Biochemist: The target is a DUF2948 family protein from Oceanibaculum nanhaiense, and the stretch used here may be only one domain of it.
Target sequence: MTDFRPLKLRGEDAEDMAVIAACLQDAVVPVEDMLFRPGSENAPGEFVMVAQRFRWEMLGPDEKPVEGDRYERVLCGITFQGVHRTRLSGIDRKGDRDGLLSLLTLVATEEQGAARIDLVFAGDKAIRLEVARPDCTLEDYGLPWPTIFRPRHPAAG
The binder is a minibinder of 73 residues, and it is the first template.
Starting binder sequence: SESDEESREQLRELRKQMGGRVKNNIERSKEILLLLLEEFQAAKNSRDKDGDDDEDLEEKMQFIKDALKALFN

Folding the sequences together gives this model.
């Protein structure tokens, strides 16, 4: 993988979603860019979010990012299709619009012709999407930009 | 279709490039969720002592429990 190639992924089962979840590790998600489109009689609903994702795919398979080194982030859109119910926990869409959420994990659960997508963010915030099946699109937009890796640390300084 | 073929190719390449990272991300997610559940349980104990039953806290705990169950499958 020596050439830049924007991701254009469609996840269709839990195994695909595990790959997408890894691509979104440490992603930053603005609340104001979340779109909740309710379903109708003729069109299932959808959930859209925008993420500033760390480009983990540019590292080697076992490579760990080094503090102070330069890496890349890129803007991406993530769309979940077939959403028939959305549950929010700890998120106030009106009061939190300027907030930036740190995505901790994304988990897809499949069960007897139905599925759930759980998005868990830092700060005790979560979104649950009840879907017919996993159907998630991740698409990079624009050019990556440089970022400096700064690991989270319990010690101050 | 053309875009489906591109996605399948990219997912294949990502599994090769990030296979160990996917596994590590799952383990990290388990650790984070267990810590969150522990924090919510402590918060619930404090609120029960005050006689306040927080339905939002119960829902947060259920979200975490469901996600953990999926990760341990």
What does the binding site look like?

Structural biologist: It is a mixed surface. Nonpolar patches come from the target's Leu7, Leu9, Ala18, Val19, Ala22, Trp56, Leu104, Val107, Val120 and Ala126. Charged residues sit among them: Arg10, Arg87 and Arg128 are positive, while Glu12, Asp16, Asp26 and Asp124 are negative. The binder lays three helices across this. Helix 1 runs along the target's Leu9 and Val19 towards Trp56, helix 2 crosses Ala22 and Thr105 towards Asp124, and helix 3 covers Arg87, Val107 and Arg128. No laboratory measurement stands behind what follows: the structures and the effects on binding are all computed.

Biochemist: Start with Phe63Glu, in helix 3. Phe63 packs against the target's Ala126, Ile127 and Arg128. Is the mutant better, worse or a tie?

Structural biologist: Worse, by prediction, so the template stays. Glu63 has no reliably modelled position. The likely reason is that a charged side chain cannot replace the nonpolar contact Phe63 makes, even with an arginine nearby.

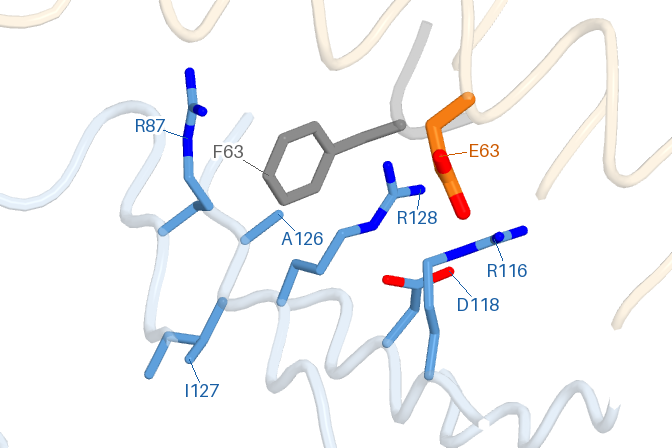
Phe63Glu laid onto the earlier design's pose, with the old side chain in gray, the new one in orange and target residues including Ala126, Ile127 and Arg128 in blue. In every panel, a dashed line is a polar contact in that particular model; a bond that most other predictions lack is treated as absent in the text.

Biochemist: Next, a triple mutant: Leu33Tyr and Phe40Trp in helix 2, with Phe63Met in helix 3. Leu33 packs on the target's Thr105 and Val120, Phe40 on Asp124, and Phe63 on the patch we just discussed. What is the verdict?

Structural biologist: Detrimental, according to the predictions, and the template is unchanged. Yet the new contacts look respectable. Tyr33 keeps its neighbors and adds the target's Val107, Trp40 gains a hydrogen bond to Asp124, and Met63 packs on Asp118, Ala126 and Arg128, with its backbone hydrogen-bonding to Arg128. Val22 loses its packing on the target's Ala22. These contacts don't explain the drop, and the three mutations can't be separated.

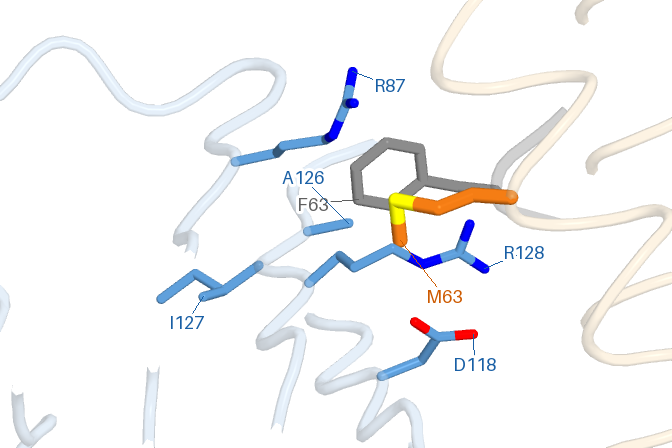
Phe63Met, shown with the target's Asp118, Ala126, Ile127 and Arg128.

Biochemist: Gln17Phe, towards the end of helix 1. Gln17 makes only slight contact with the target's Glu57, Leu59, Gly60 and Pro61. Does the mutant gain or lose affinity against the template?

Structural biologist: Neither; predicted affinity is conserved, and the template remains. Phe17 turns to the target's Thr2 and Phe4. Glu13 and Leu14 also pack on Phe4, and Arg8 forms a salt bridge with the target's Glu12. Nothing in the contacts shows why these additions bring no net gain.

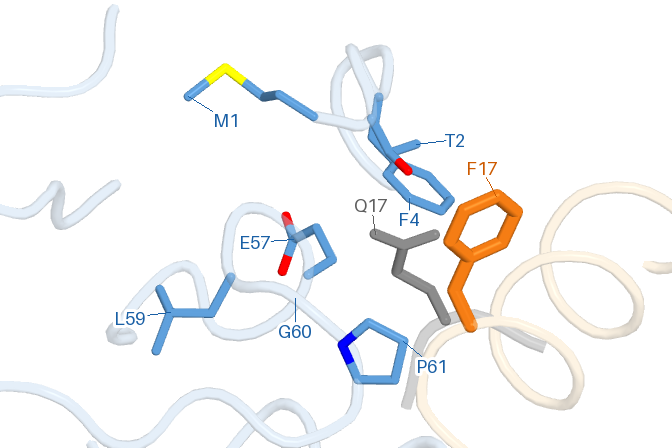
Gln17Phe, shown with the target's Thr2, Phe4, Glu57 and Leu59.

Biochemist: Another triple: Met18Tyr in helix 1, with Lys60His and Leu71Trp in helix 3. Met18 packs on the target's Ala22, Cys23, Trp56 and Glu57, Lys60 only grazes Ser89, and Leu71 packs on Val107. Can I order it without worrying about losing binding?

Structural biologist: No, binding is predicted to drop by a large margin, so the template stands. None of the three new side chains has a dependable modelled position. The bulkier aromatics may fit poorly where Met18 and Leu71 sit, but the set doesn't show which mutation does the damage.

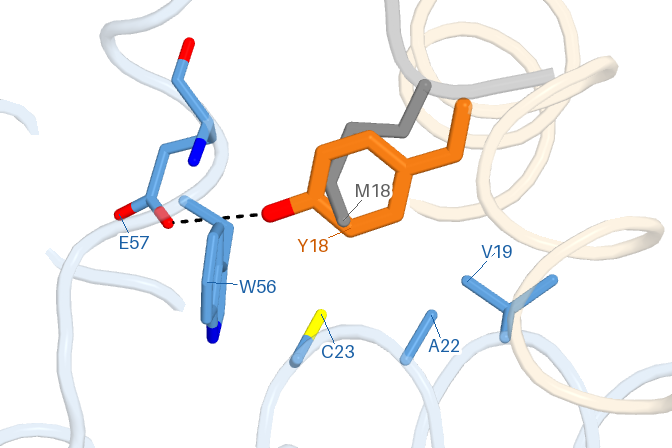
Met18Tyr, shown with the target's Val19, Ala22, Cys23, Trp56 and Glu57.

Biochemist: Leu14Ala, in helix 1. Leu14 packs on the target's Leu9 and Val19. Is the interaction likely to be reinforced?

Structural biologist: Yes, strongly reinforced in the predictions, and Leu14Ala becomes the template. Ala14 keeps Leu9 but gives up Val19. Nearby, Ser7 swaps a side-chain hydrogen bond to the backbone of the target's Arg10 for a backbone-to-backbone one, and Gln10 loses contacts with Pro6 and Leu7. Contacts shrink overall, so they don't explain the gain; a smaller side chain may simply relieve crowding.

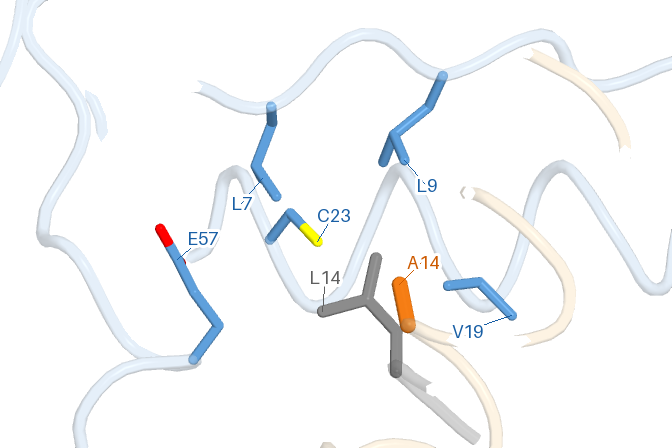
Leu14Ala, shown with the target's Leu7, Leu9, Val19, Cys23 and Glu57.

Biochemist: On that template, Phe40Trp returns, now with Lys60Leu. Phe40 packs on the target's Asp124, and Lys60 lightly touches Ser89 and Asp124. Better, worse or a tie?

Structural biologist: A tie, as modelled; the template is kept. Trp40 packs on and hydrogen-bonds to the target's Asp124, while Leu60 packs on Ser89, Asp124 and Ala126. Phe63 loses Asp118. Perhaps Leu60's added packing is offset by losing a positive charge near Asp124.

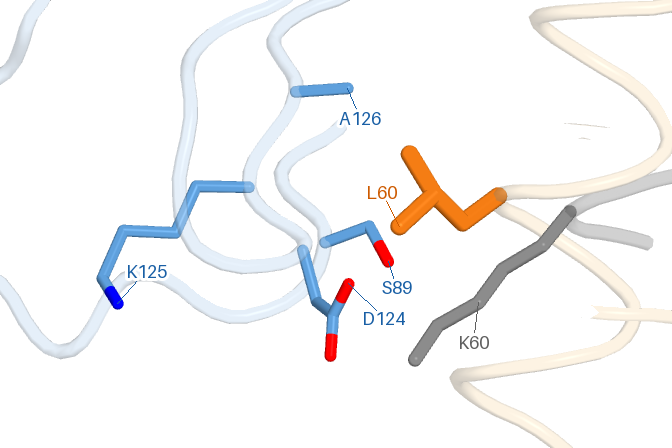
Lys60Leu, shown with the target's Ser89, Asp124, Lys125 and Ala126.

Biochemist: Arg21Met with Leu36Phe, both in helix 2. Arg21 packs on the target's Trp56, and its side chain hydrogen-bonds to the backbone of Gly60 and Glu63. Leu36 packs on Ala155. Your verdict?

Structural biologist: Strongly detrimental, by prediction, so the template doesn't move. Met21 still packs on Trp56, but it cannot make arginine's hydrogen bonds, which is a plausible part of the loss. Phe36 shifts to the target's Leu104 and Val120. Helix 1 also loosens: Ala14, Gln17 and Met18 each lose a contact. The share due to Leu36Phe is unknown.

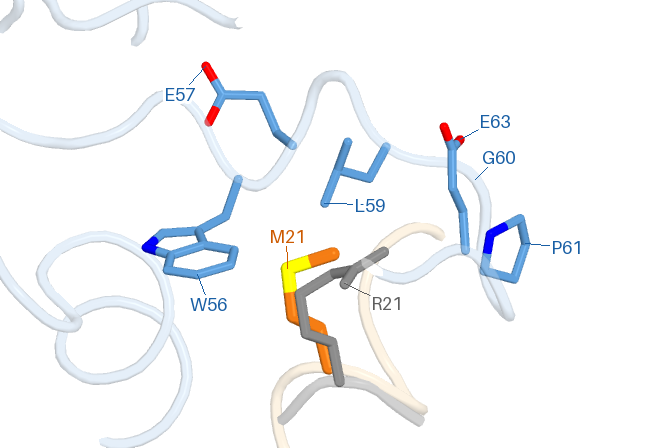
Arg21Met, shown with the target's Trp56, Leu59, Gly60 and Glu63.

Biochemist: Ser7Trp at the start of helix 1, with Asn25Ile in helix 2. Ser7 packs on the target's Leu9 and Arg10 and shares a backbone-to-backbone hydrogen bond with Arg10. Asn25 packs on the target's Ala22. Is affinity gained or lost?

Structural biologist: It loses a great deal of predicted affinity, and the template holds. Trp7 reaches the target's Lys8, Leu9, Thr137 and Glu139, but the backbone bond to Arg10 disappears. Ile25 packs on the target's Ala21, Ala22 and Gln25. Meanwhile Arg28 loses its salt bridge with the target's Asp26. Those lost polar links probably outweigh the added packing, though the two mutations can't be told apart.

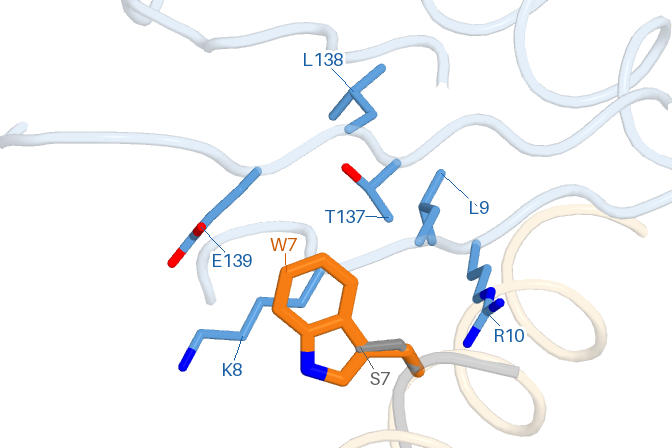
Ser7Trp, shown with the target's Lys8, Leu9, Arg10, Thr137 and Glu139.

Biochemist: Ser7Pro, Lys60Leu and Phe63Ile together. Ser7 has the contacts just described, Lys60 barely meets the target's Ser89 and Asp124, and Phe63 packs on Asp118, Ala126 and Arg128. Can I order this one without fearing weaker binding?

Structural biologist: Yes, binding is expected to improve, and all three mutations enter the template. Pro7 keeps the backbone bond to the target's Arg10 and adds packing on Lys8. Leu60 packs on Asp124, and Ile63 holds the same three neighbors as Phe63. The cost is Asp4's salt bridge with Arg10. The gain may come from keeping nonpolar contact at position 63 with a smaller side chain, but credit belongs to the set.

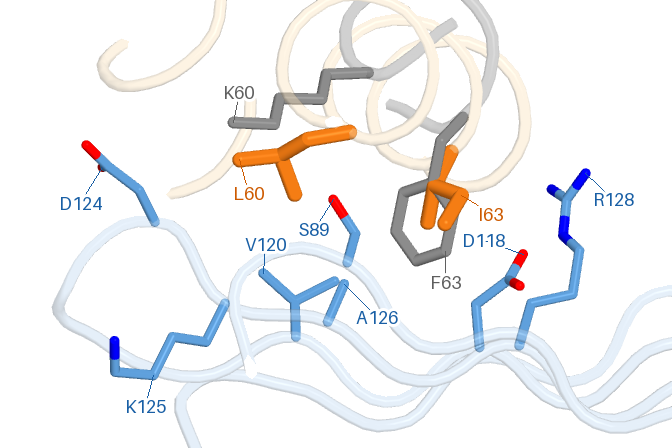
Phe63Ile and Lys60Leu, shown with the target's Asp118, Asp124, Ala126 and Arg128.

Biochemist: Met18Thr, a single mutation. Met18 packs on the target's Ala22, Cys23, Trp56 and Glu57. Is binding likely to be reinforced?

Structural biologist: No, it is likely to be badly undermined, on the computed evidence, and the template stays put. Thr18 has only a faint contact with the target's Val19. Gln10 and Ala14 lose packing, and Arg21 loses its hydrogen bond to the backbone of Glu63. Threonine is probably too short and too polar to fill methionine's place.

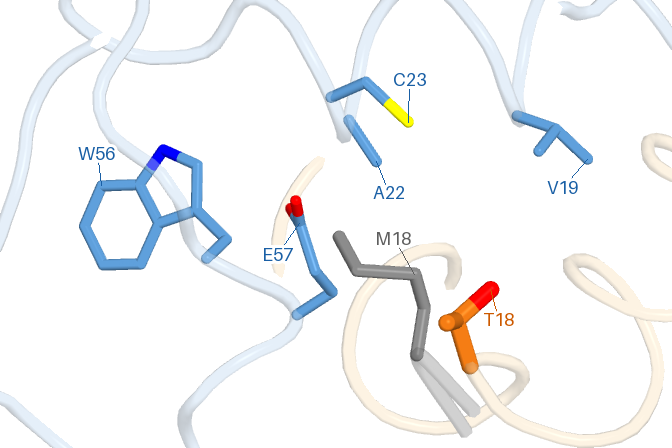
Met18Thr, shown with the target's Val19, Ala22, Cys23, Trp56 and Glu57.

Biochemist: Asp53Glu with Glu59Asp, both in helix 3. Asp53 has no steady contact with the target, and Glu59 forms a salt bridge with Arg87. Which tag fits: better, worse or tie?

Structural biologist: Tie, in the predictions, with the template unchanged. Glu53 still has no steady contact, and Asp59 keeps the salt bridge with the target's Arg87. Both swaps preserve the negative charge, which probably explains the indifference.

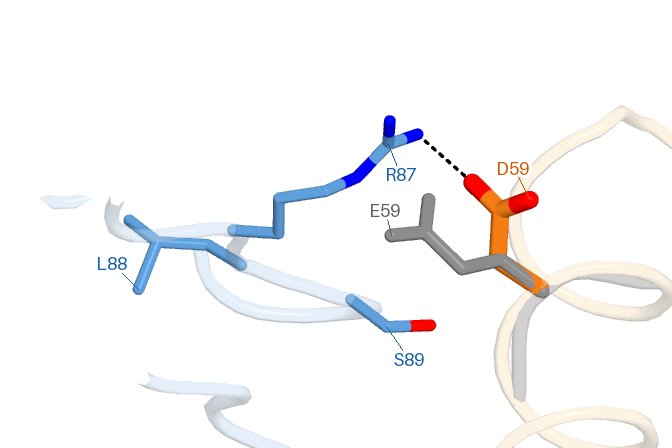
Glu59Asp, shown with the target's Arg87, Leu88 and Ser89.

Biochemist: Phe40Asn with Ala43Arg, near the end of helix 2. Phe40 packs on the target's Asp124, while Ala43 has no steady contact. What is the verdict on the pair?

Structural biologist: Beneficial, as predicted, and both mutations join the template. Asn40 hydrogen-bonds to the target's Asp124, and Arg43 forms a salt bridge with it. Polar and positive groups likely suit an aspartate better than a phenyl ring does, though the pair doesn't reveal which mutation matters more.

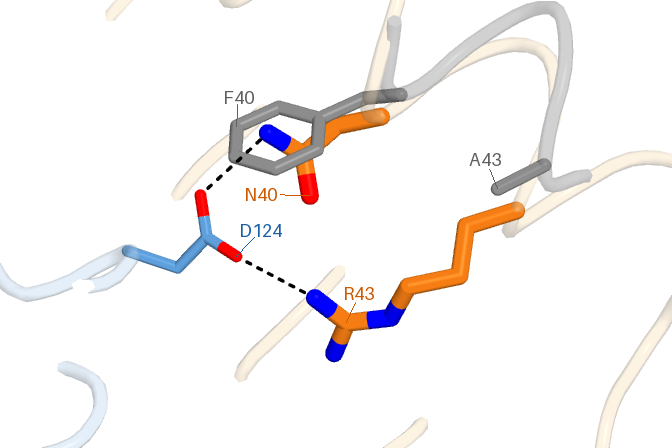
Phe40Asn and Ala43Arg, shown with the target's Asp124.

Biochemist: Leu11Phe and Arg15Ile in helix 1, with Leu60Val in helix 3. Leu11 packs on the target's Leu9, Arg10, Asp16 and Val19. Arg15 packs on Val19 and forms a salt bridge with Asp16, and Leu60 packs on Asp124. Does this mutant gain or lose affinity?

Structural biologist: It loses affinity, the model suggests, so the template remains. Phe11 keeps its neighbors and adds the target's Gly11 and Ile20, and Val60 adds Ser89 and Lys125. But Ile15 has no charge to pair with Asp16, and Pro7 loses its packing on Lys8 and Leu9 and its backbone bond to Arg10. Those losses probably outweigh the extra packing, without pointing to one mutation.

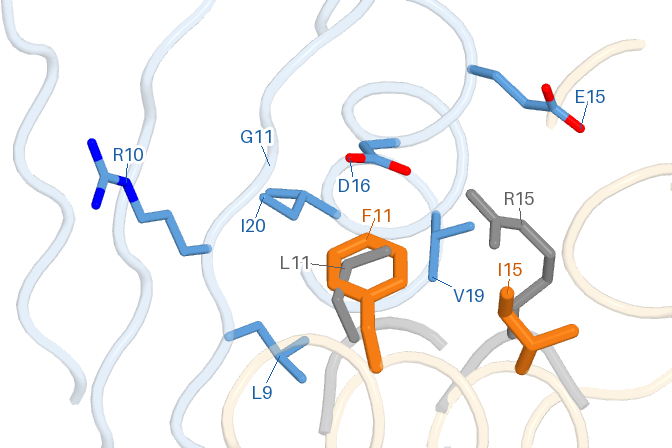
Leu11Phe and Arg15Ile, shown with the target's Leu9, Arg10, Asp16, Val19 and Ile20.

Biochemist: Asn24Ala, in helix 2. Asn24 has no steady contact with the target. Can it be ordered without concern for binding?

Structural biologist: Yes, binding should hold steady, by prediction; the template is still the reference. Ala24 makes no steady contact either, which fits the result. Arg21 picks up hydrogen bonds to the backbone of the target's Trp56 and Leu59, with no predicted benefit.

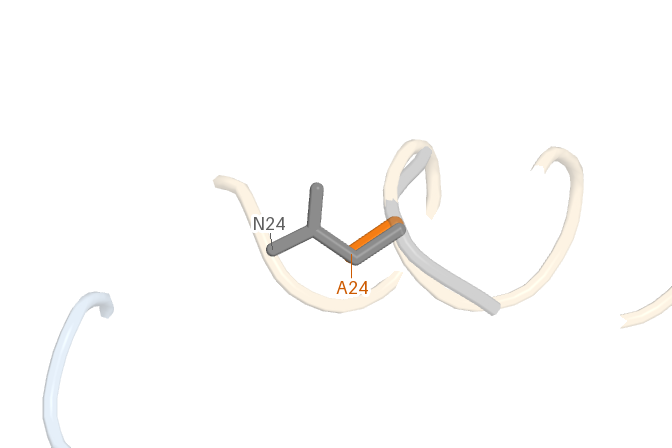
Asn24Ala, where no target residue is close enough to be drawn.

Biochemist: Ala14Leu with Gln62Glu. Ala14 packs on the target's Leu9, and Gln62, in helix 3, hardly meets Arg128. Would this pair reinforce the interaction?

Structural biologist: No, it is likely left as is, in the computed ranking, and the template is retained. Leu14 packs on the target's Leu7, Leu9 and Val19, and Glu62 forms salt bridges with Arg87 and Arg128. Against that, Gln10 loses Lys8, Gln17 loses Glu57 and Met18 loses Trp56. Gains and losses may cancel.

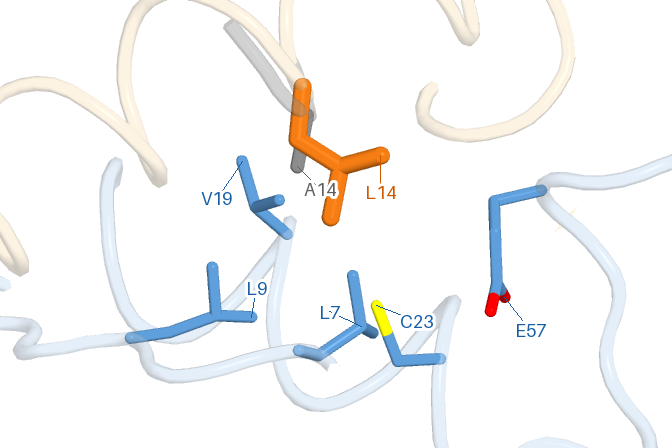
Ala14Leu, shown with the target's Leu7, Leu9, Val19, Cys23 and Glu57.

Biochemist: Arg8Val, Ser29Val and Arg43Lys. Arg8 forms a salt bridge with the target's Glu12, despite sitting close to Arg10. Ser29 hydrogen-bonds to Thr105, and Arg43 pairs with Asp124. Better, worse or a tie?

Structural biologist: Much worse, as predicted, so the template stands. Val8 packs only on the target's Arg10, and Val29 packs on Thr105 without the hydrogen bond. Lys43 keeps the salt bridge with Asp124. Losing polar partners at positions 8 and 29 is the likelier cause, but the trio doesn't prove it.

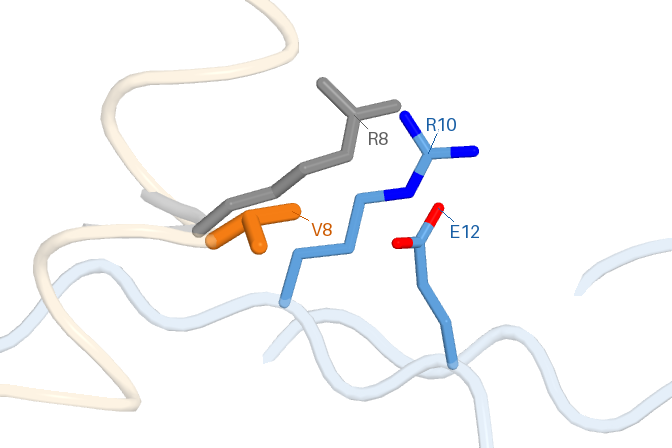
Arg8Val, shown with the target's Arg10 and Glu12.

Biochemist: So which design comes out on top?

Structural biologist: The current template, predicted to bind far better than the starting design. It carries Ser7Pro, Leu14Ala, Phe40Asn, Ala43Arg, Lys60Leu and Phe63Ile.
Best binder sequence: SESDEEPREQLREARKQMGGRVKNNIERSKEILLLLLEENQARKNSRDKDGDDDEDLEELMQIIKDALKALFN

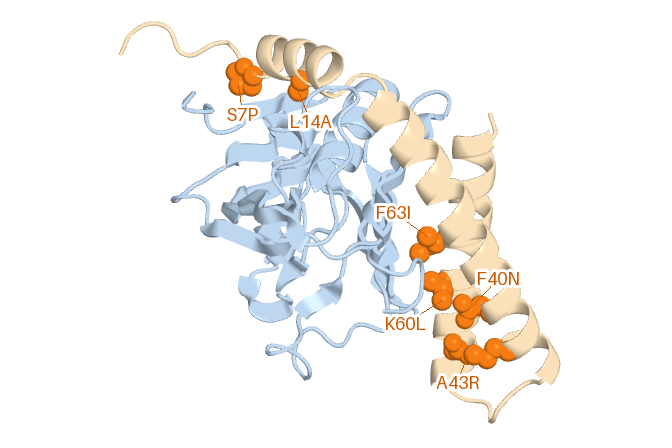
The whole final complex, with the target in pale blue, the binder in pale orange and the side chains that differ from the start as orange spheres.

Biochemist: What does this target want from a binder?

Structural biologist: The predictions favor nonpolar side chains matched in size to each spot. Met18 is the clearest case: it covers the target's Ala22 and Trp56, and threonine alone costs a great deal there. Position 63 wants a nonpolar residue against Ala126 and Arg128. Glutamate alone hurts, and isoleucine belongs to a set that helps. At position 14, alanine brings a large gain in the starting design, but leucine with Gln62Glu later ties, so that preference is less firm.

Biochemist: And the polar positions?

Structural biologist: They favor matched partners. Asn40 and Arg43 answer the target's Asp124, and an acid at position 59, of either length, suits Arg87. Keeping Arg21 for the backbone of Gly60 and Glu63, Arg8 for Glu12, Arg15 for Asp16 and Ser29 for Thr105 looks prudent, though each was replaced only alongside other mutations. The same doubt applies to position 7, where proline sits in a favorable set and tryptophan in a poor one. Positions 17 and 24 look tolerant. What to avoid is a charge in a nonpolar contact, a short polar residue at position 18, and packing bought by giving up a salt bridge or hydrogen bond. More contacts alone do not predict a better binder here.